The target is a bacterial phosphoesterase.

Target sequence: MKVGILSDSHDHLTNLRKAVEALNDSGVGYAIHAGDFVAPFVANELQKLRCPLMGVFGNNDGERLGLLARFKAFNAEVKVQPAFVEWDGKRFVVVHEGDLVEALAQSGQFAGVIYGHTHAVDIRRTANGCLIINPGEVCGWLTGKATVALLDTDTLQVQLVEL

Starting binder sequence: QTRAERLAEYLHINLDTQEMLLDELEAAYAAGDEEEALIDRSFIRGYIRAFEEAYGWFIADVGDPDLPRARALRARFERLRARFERIEAAQ

The structures and effects on binding described here come from a prediction model, so they are plausible guesses rather than measurements.

The first variant changes Y to E at position 47, in the binder's second helix, and ranks far higher than the start. The starting design has no reliably predicted placement on the target, whereas this one settles with E47 near the target's D11. Two neighbouring carboxylates should repel, so that contact does not explain the gain; removing the bulky ring may matter more. E47 is carried forward in the running best.

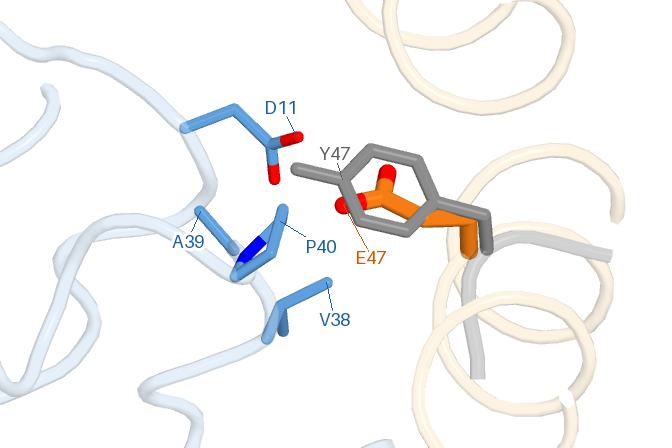
Y to E at position 47 beside target D11, V38, A39 and P40, with the old side chain gray, the new one orange and target residues blue. In every panel, a dashed line is a polar contact in that particular model; some don't hold up in repeat predictions, and the text doesn't count them.

With Y to F at position 10, in the first helix, the predicted effect is negative. Both rings rest against the target's H10, D11 and W141, so the contacts show no clear cause. Only the hydroxyl is removed, which suggests that a polar tip suits this partly polar patch.

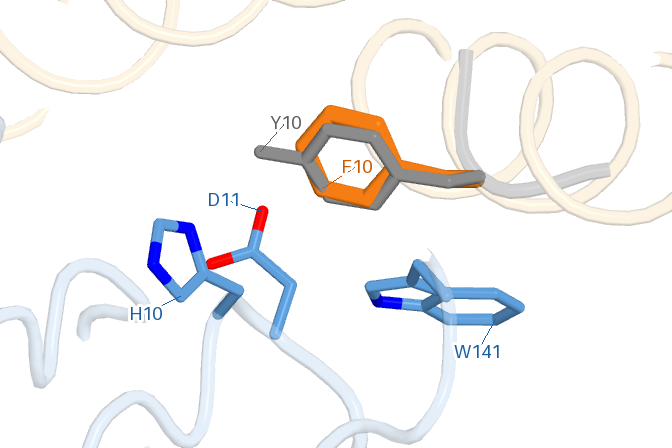
Y to F at position 10, with target H10, D11 and W141.

Substituting R to Q at position 6 is expected to reduce affinity sharply. From the first helix, arginine hydrogen-bonds to the target's backbone at G140, W141 and L142 and lies against W141 and G144. Glutamine keeps only the packing against W141. It probably lacks the reach and the array of donors that let arginine engage this loop.

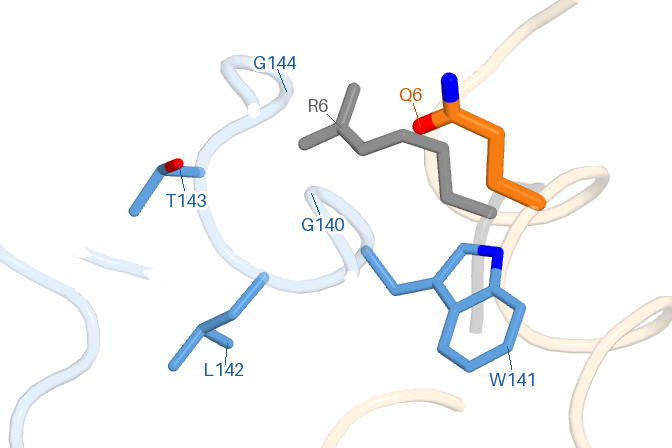
R to Q at position 6, with the target loop from G140 to G144.

R to V at position 6 ranks far lower than the running best, and the binder no longer has a dependable placement. Valine's short side chain cannot donate hydrogen bonds, which supports the idea that arginine's bonds to the loop anchor the binder.

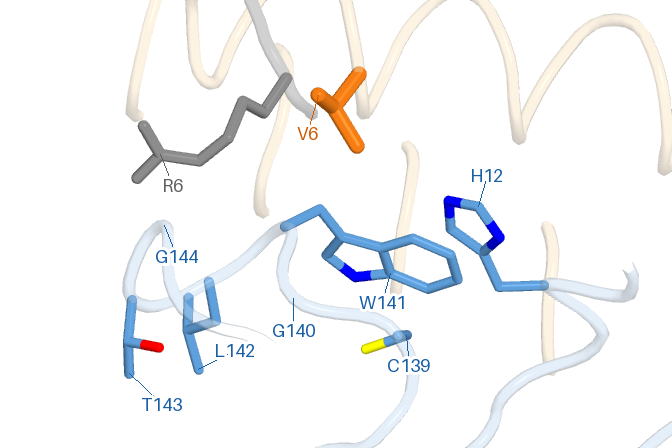
R to V at position 6, with target H12 and C139 to G144.

Changing A to M at position 50, in the second helix, makes the modelled interaction much weaker. Alanine sits against the target's N60, and methionine also reaches its H10 and V38. However, binder Y10 loses contact with target H10, and binder E53 loses its hydrogen bond to target N59. The larger side chain seems to gain contacts by displacing its neighbours.

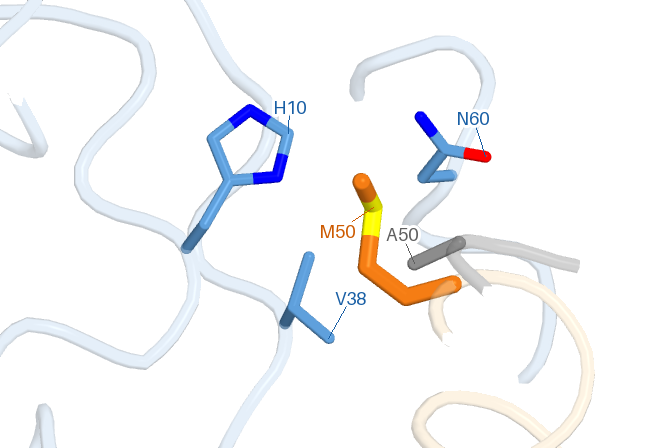
A to M at position 50, with target H10, V38 and N60.

The next variant combines E to Y at position 47, A to I at 50, A to S at 54 and F to Y at 58. It ranks far lower. The restored tyrosine hydrogen-bonds to target D11 and lies against A39 and P40, isoleucine still meets target N60, and positions 54 and 58 make no lasting contact. Elsewhere, binder S42 trades its bonds to the backbone of target E63 and G66 for another bond to E63, and binder R3 leaves target L142. These disturbances may outweigh the attractive local contacts, though no single substitution can be blamed.

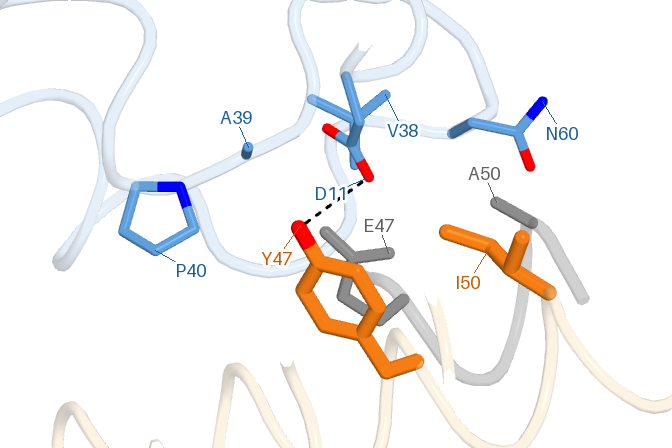
E to Y at position 47 and A to I at 50, with target D11, V38, A39, P40 and N60.

Together, R to W at position 3, R to L at 6, F to V at 43 and W to L at 57 have a strongly negative predicted effect. No trustworthy arrangement of the complex emerges. In the running best, R3 and W57 both touch target L142, R6 bonds to the same loop, and F43 nestles among target A39, P40, G66, L67 and R70. The variant probably removes support from both patches at once.

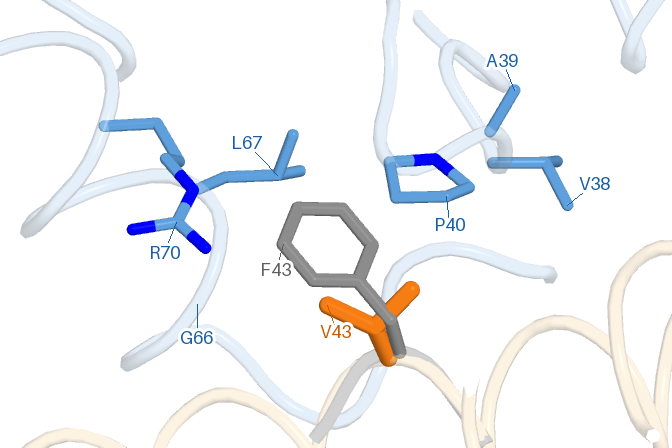
F to V at position 43, laid onto the earlier design's pose, with target V38, A39, P40, G66, L67 and R70.

A variant with H to N at position 12, I to V at 13, L to M at 15 and T to V at 17 is expected to enhance affinity. Within this stretch of the first helix, positions 12 and 15 make no stable target contact before or after. V13 only grazes target D11 and W141, where isoleucine leaned on W141. V17, like threonine, meets target P40, and replacing a hydroxyl with a methyl plausibly suits that nonpolar ring, although its contribution is not isolated. All four substitutions join E47 in the running best.

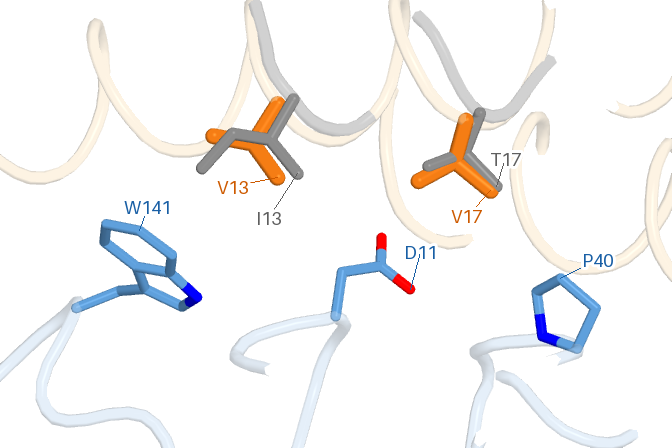
T to V at position 17 and I to V at 13, with target D11, P40 and W141.

L to G at position 38 ranks far below this new running best. Leucine lies against L65 on a target helix, and glycine has no side chain to keep that hydrophobic contact. Its flexibility may also loosen the binder's second helix.

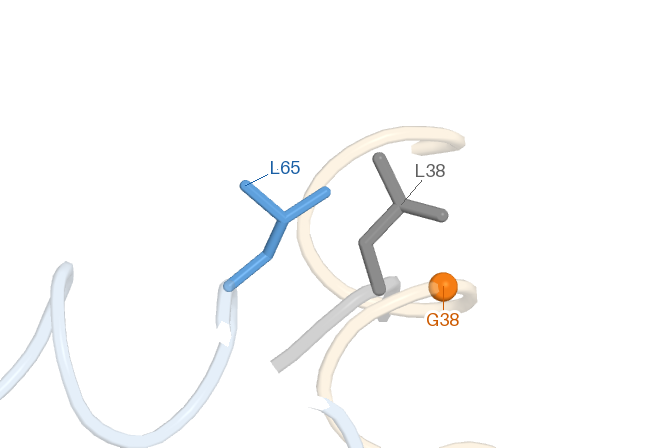
L to G at position 38, with target L65.

After Y to M at position 10, the modelled interaction gets much weaker. Methionine still touches target H10 and W141 but gives up D11. Binder V17 also leaves target P40, while binder E47 gains a hydrogen bond to the backbone of target A39. Taken with the phenylalanine result, this suggests that the site prefers the whole tyrosine, both ring and hydroxyl.

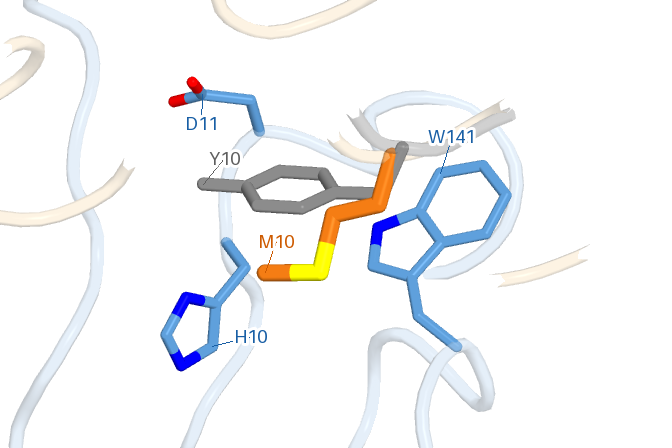
Y to M at position 10, with target H10, D11 and W141.

For R to M at position 3, the predicted effect is strongly negative. In the running best, this arginine near the start of the first helix merely brushes target W141 and L142. The variant docks differently, with methionine against target L100, so its new contact reflects a relocated binder rather than an addition to the existing interface.

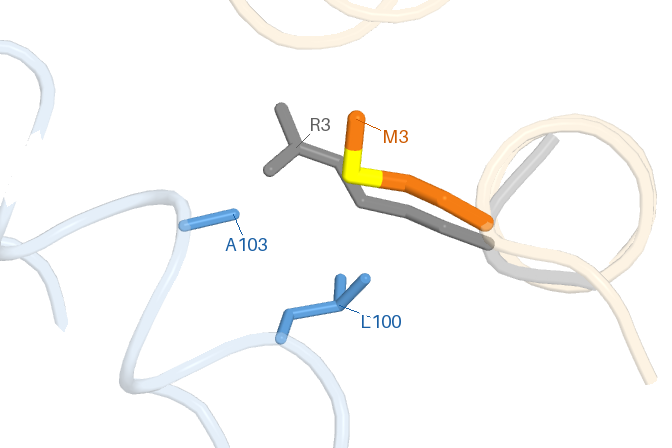
R to M at position 3, with the old binder laid onto the new pose beside target L100 and A103.

Combining R to P at position 3, R to P at 6, L to Y at 7 and R to K at 45 gives a variant that ranks far lower. Its position on the target is uncertain. Previously, L7 rested on target L142, R45 lay along target E63, and R6 bonded to the backbone of target W141 and L142. Proline cannot supply those bonds and tends to disrupt helices, a likely cause that cannot be separated from the other substitutions.

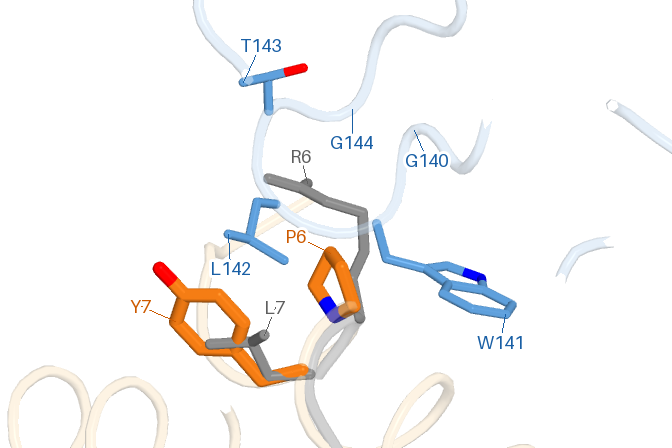
R to P at position 6 and L to Y at 7, with target G140 to G144.

On its own, R to W at position 3 is expected to reduce affinity greatly, and it leaves no convincing docked arrangement. Arginine's light contact with target W141 and L142 hardly accounts for so large an effect. As with methionine, losing the positive charge or adding a hydrophobic group may be responsible.

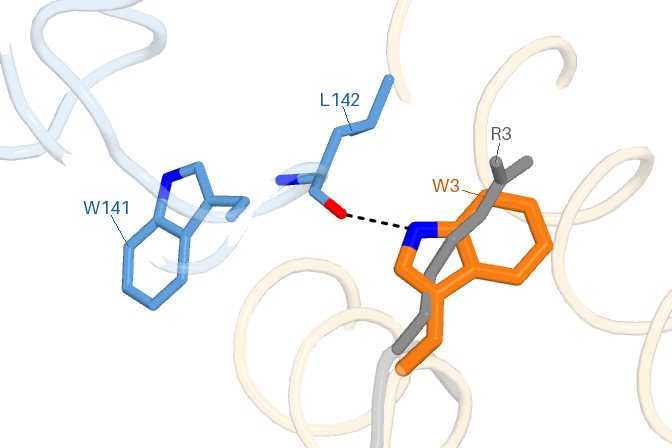
R to W at position 3, with target W141 and L142.

With E to D at position 36, F to M at 43, E to N at 47 and W to M at 57, the modelled interaction becomes far weaker. The binder finds no well-defined placement. In the running best, E36 forms a salt bridge with target R70, E47 sits near target D11, and the rings of F43 and W57 cover the target's P40 region and L142, respectively. A shorter acid and flexible methionines may fill these roles poorly, but their individual effects are unknown.

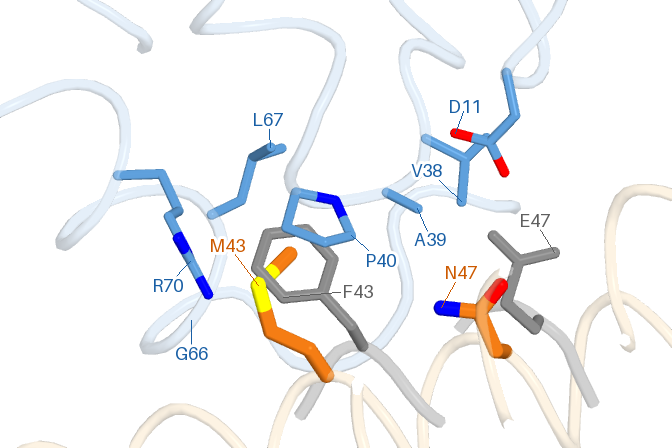
F to M at position 43 and E to N at 47, with target D11, V38 to P40, G66, L67 and R70.

Another variant carries N to S at position 14, V to G at 17, M to F at 20 and E to Y at 47, and ranks much lower. Position 14 loses its faint contact with target D11, and glycine gives up valine's contact with target P40. Position 20 goes from skimming that proline to lying against target F41, while Y47 spreads across target D11, V38, A39 and P40. The added aromatic contacts apparently do not make up for the altered fit around P40 or a glycine in the helix.

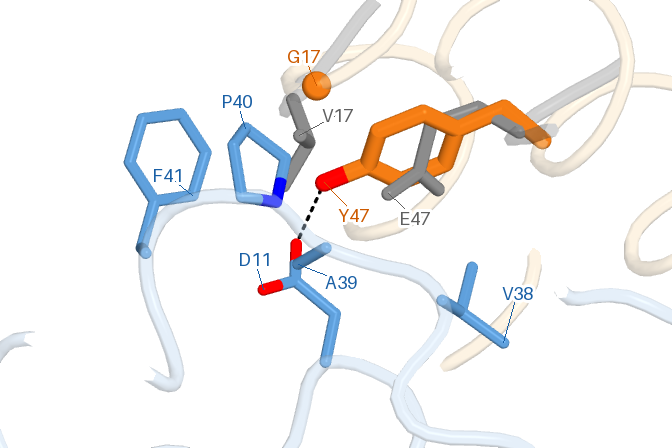
E to Y at position 47 and V to G at 17, with target D11 and V38 to F41.

The predicted effect of N to S at position 14, E to R at 36, A to E at 50 and W to K at 57 is strongly negative. S14, R36 and K57 make no persistent contact, so the light touch on target D11, the salt bridge to R70 and tryptophan's packing on L142 disappear. E50 reaches target V38 as well as N60. Binder V17, M20 and L21 now meet target F41, while binder Y10, V17 and L38 lose target D11, P40 and L65, respectively. The cost appears to be spread across the interface.

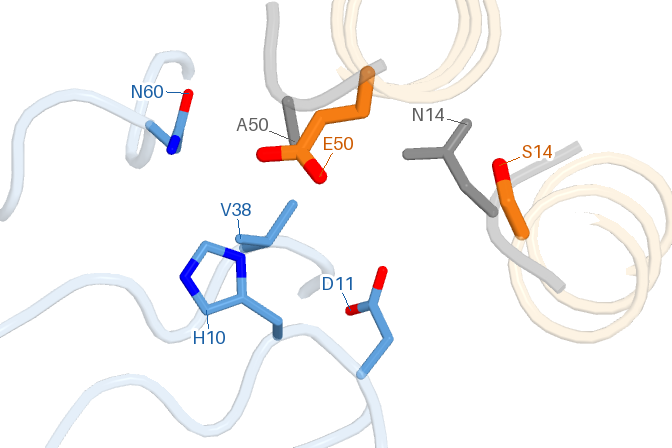
A to E at position 50 and N to S at 14, with target H10, D11, V38 and N60.

R to D at position 3 is expected to reduce affinity substantially. Aspartate only skims target L142, and binder R6 stops packing against target W141. The short, oppositely charged side chain might draw R6, one helical turn away, out of place. With methionine and tryptophan also faring badly, R3 appears to help position this end of the binder despite its sparse contacts.

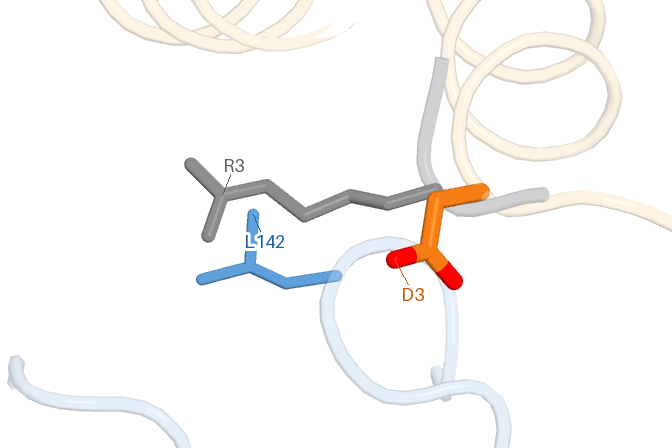
R to D at position 3, with target L142.

A variant with N to K at position 14, S to K at 42, F to W at 43 and E to Y at 47 ranks far lower. K14 gains a salt bridge and Y47 a hydrogen bond, both with target D11. However, K42 lacks serine's bonds to the backbone of target E63 and G66, and W43 exchanges target G66 and R70 for V38 and E63. The binder shifts onto target F41, and its Y10, V17 and L38 again lose contacts. Pairing with D11 seems a poor trade when larger side chains unsettle the surrounding fit.

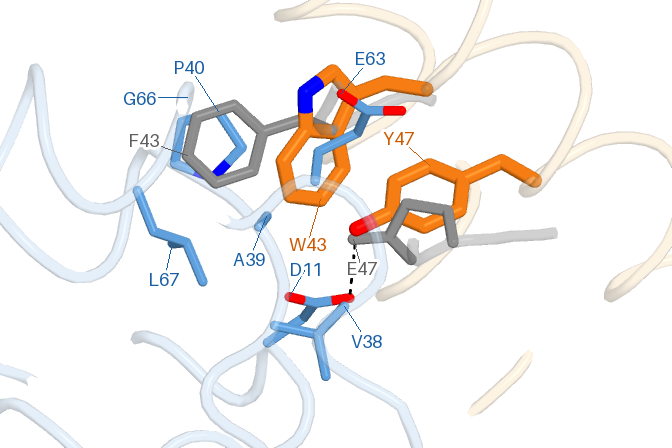
F to W at position 43 and E to Y at 47, with target D11, V38 to P40, E63, G66 and L67.

The best design overall carries Y to E at position 47 together with H to N at 12, I to V at 13, L to M at 15 and T to V at 17. It ranks far higher than the start, and its interface is predicted with confidence.

Final binder sequence: QTRAERLAEYLNVNMDVQEMLLDELEAAYAAGDEEEALIDRSFIRGEIRAFEEAYGWFIADVGDPDLPRARALRARFERLRARFERIEAAQ

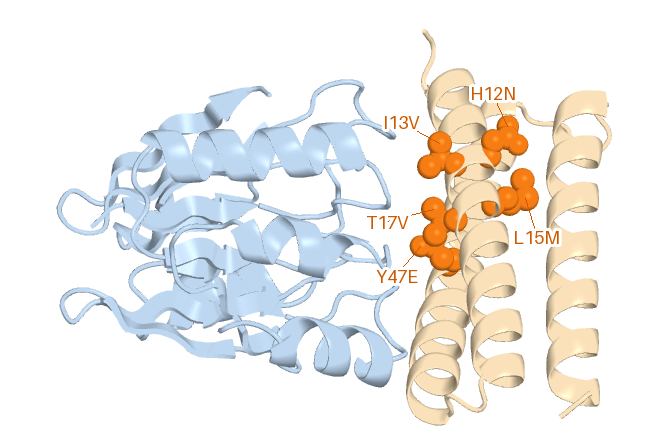
The whole final complex, with the target pale blue, the binder pale orange and side chains that differ from the start as orange spheres.

The predictions favor a binder whose first helix holds the target's loop around W141 and L142. Single substitutions support arginine at position 6 for backbone hydrogen bonds, arginine at 3 for less obvious reasons, and tyrosine at 10 against target H10, D11 and W141. In the modelled complex, binder L7, E9 and W57 add packing on that loop, and the nonpolar V17 and L21 cover target P40.

On the second helix, the predictions favor leucine at 38 against target L65, a small residue at 50 beside target N60, and glutamate over tyrosine at 47 despite the nearby acid. Contacts and combined substitutions give less direct support for glutamate at 36 pairing with target R70, serine at 42 bonding to the target's backbone, phenylalanine at 43 between target P40 and L67, and glutamate at 53 bonding to target N59 and N60. The changes to avoid are replacing the arginines at 3 and 6, putting glycine or proline into the contacting helices, and adding bulk that wins new contacts at the expense of established ones.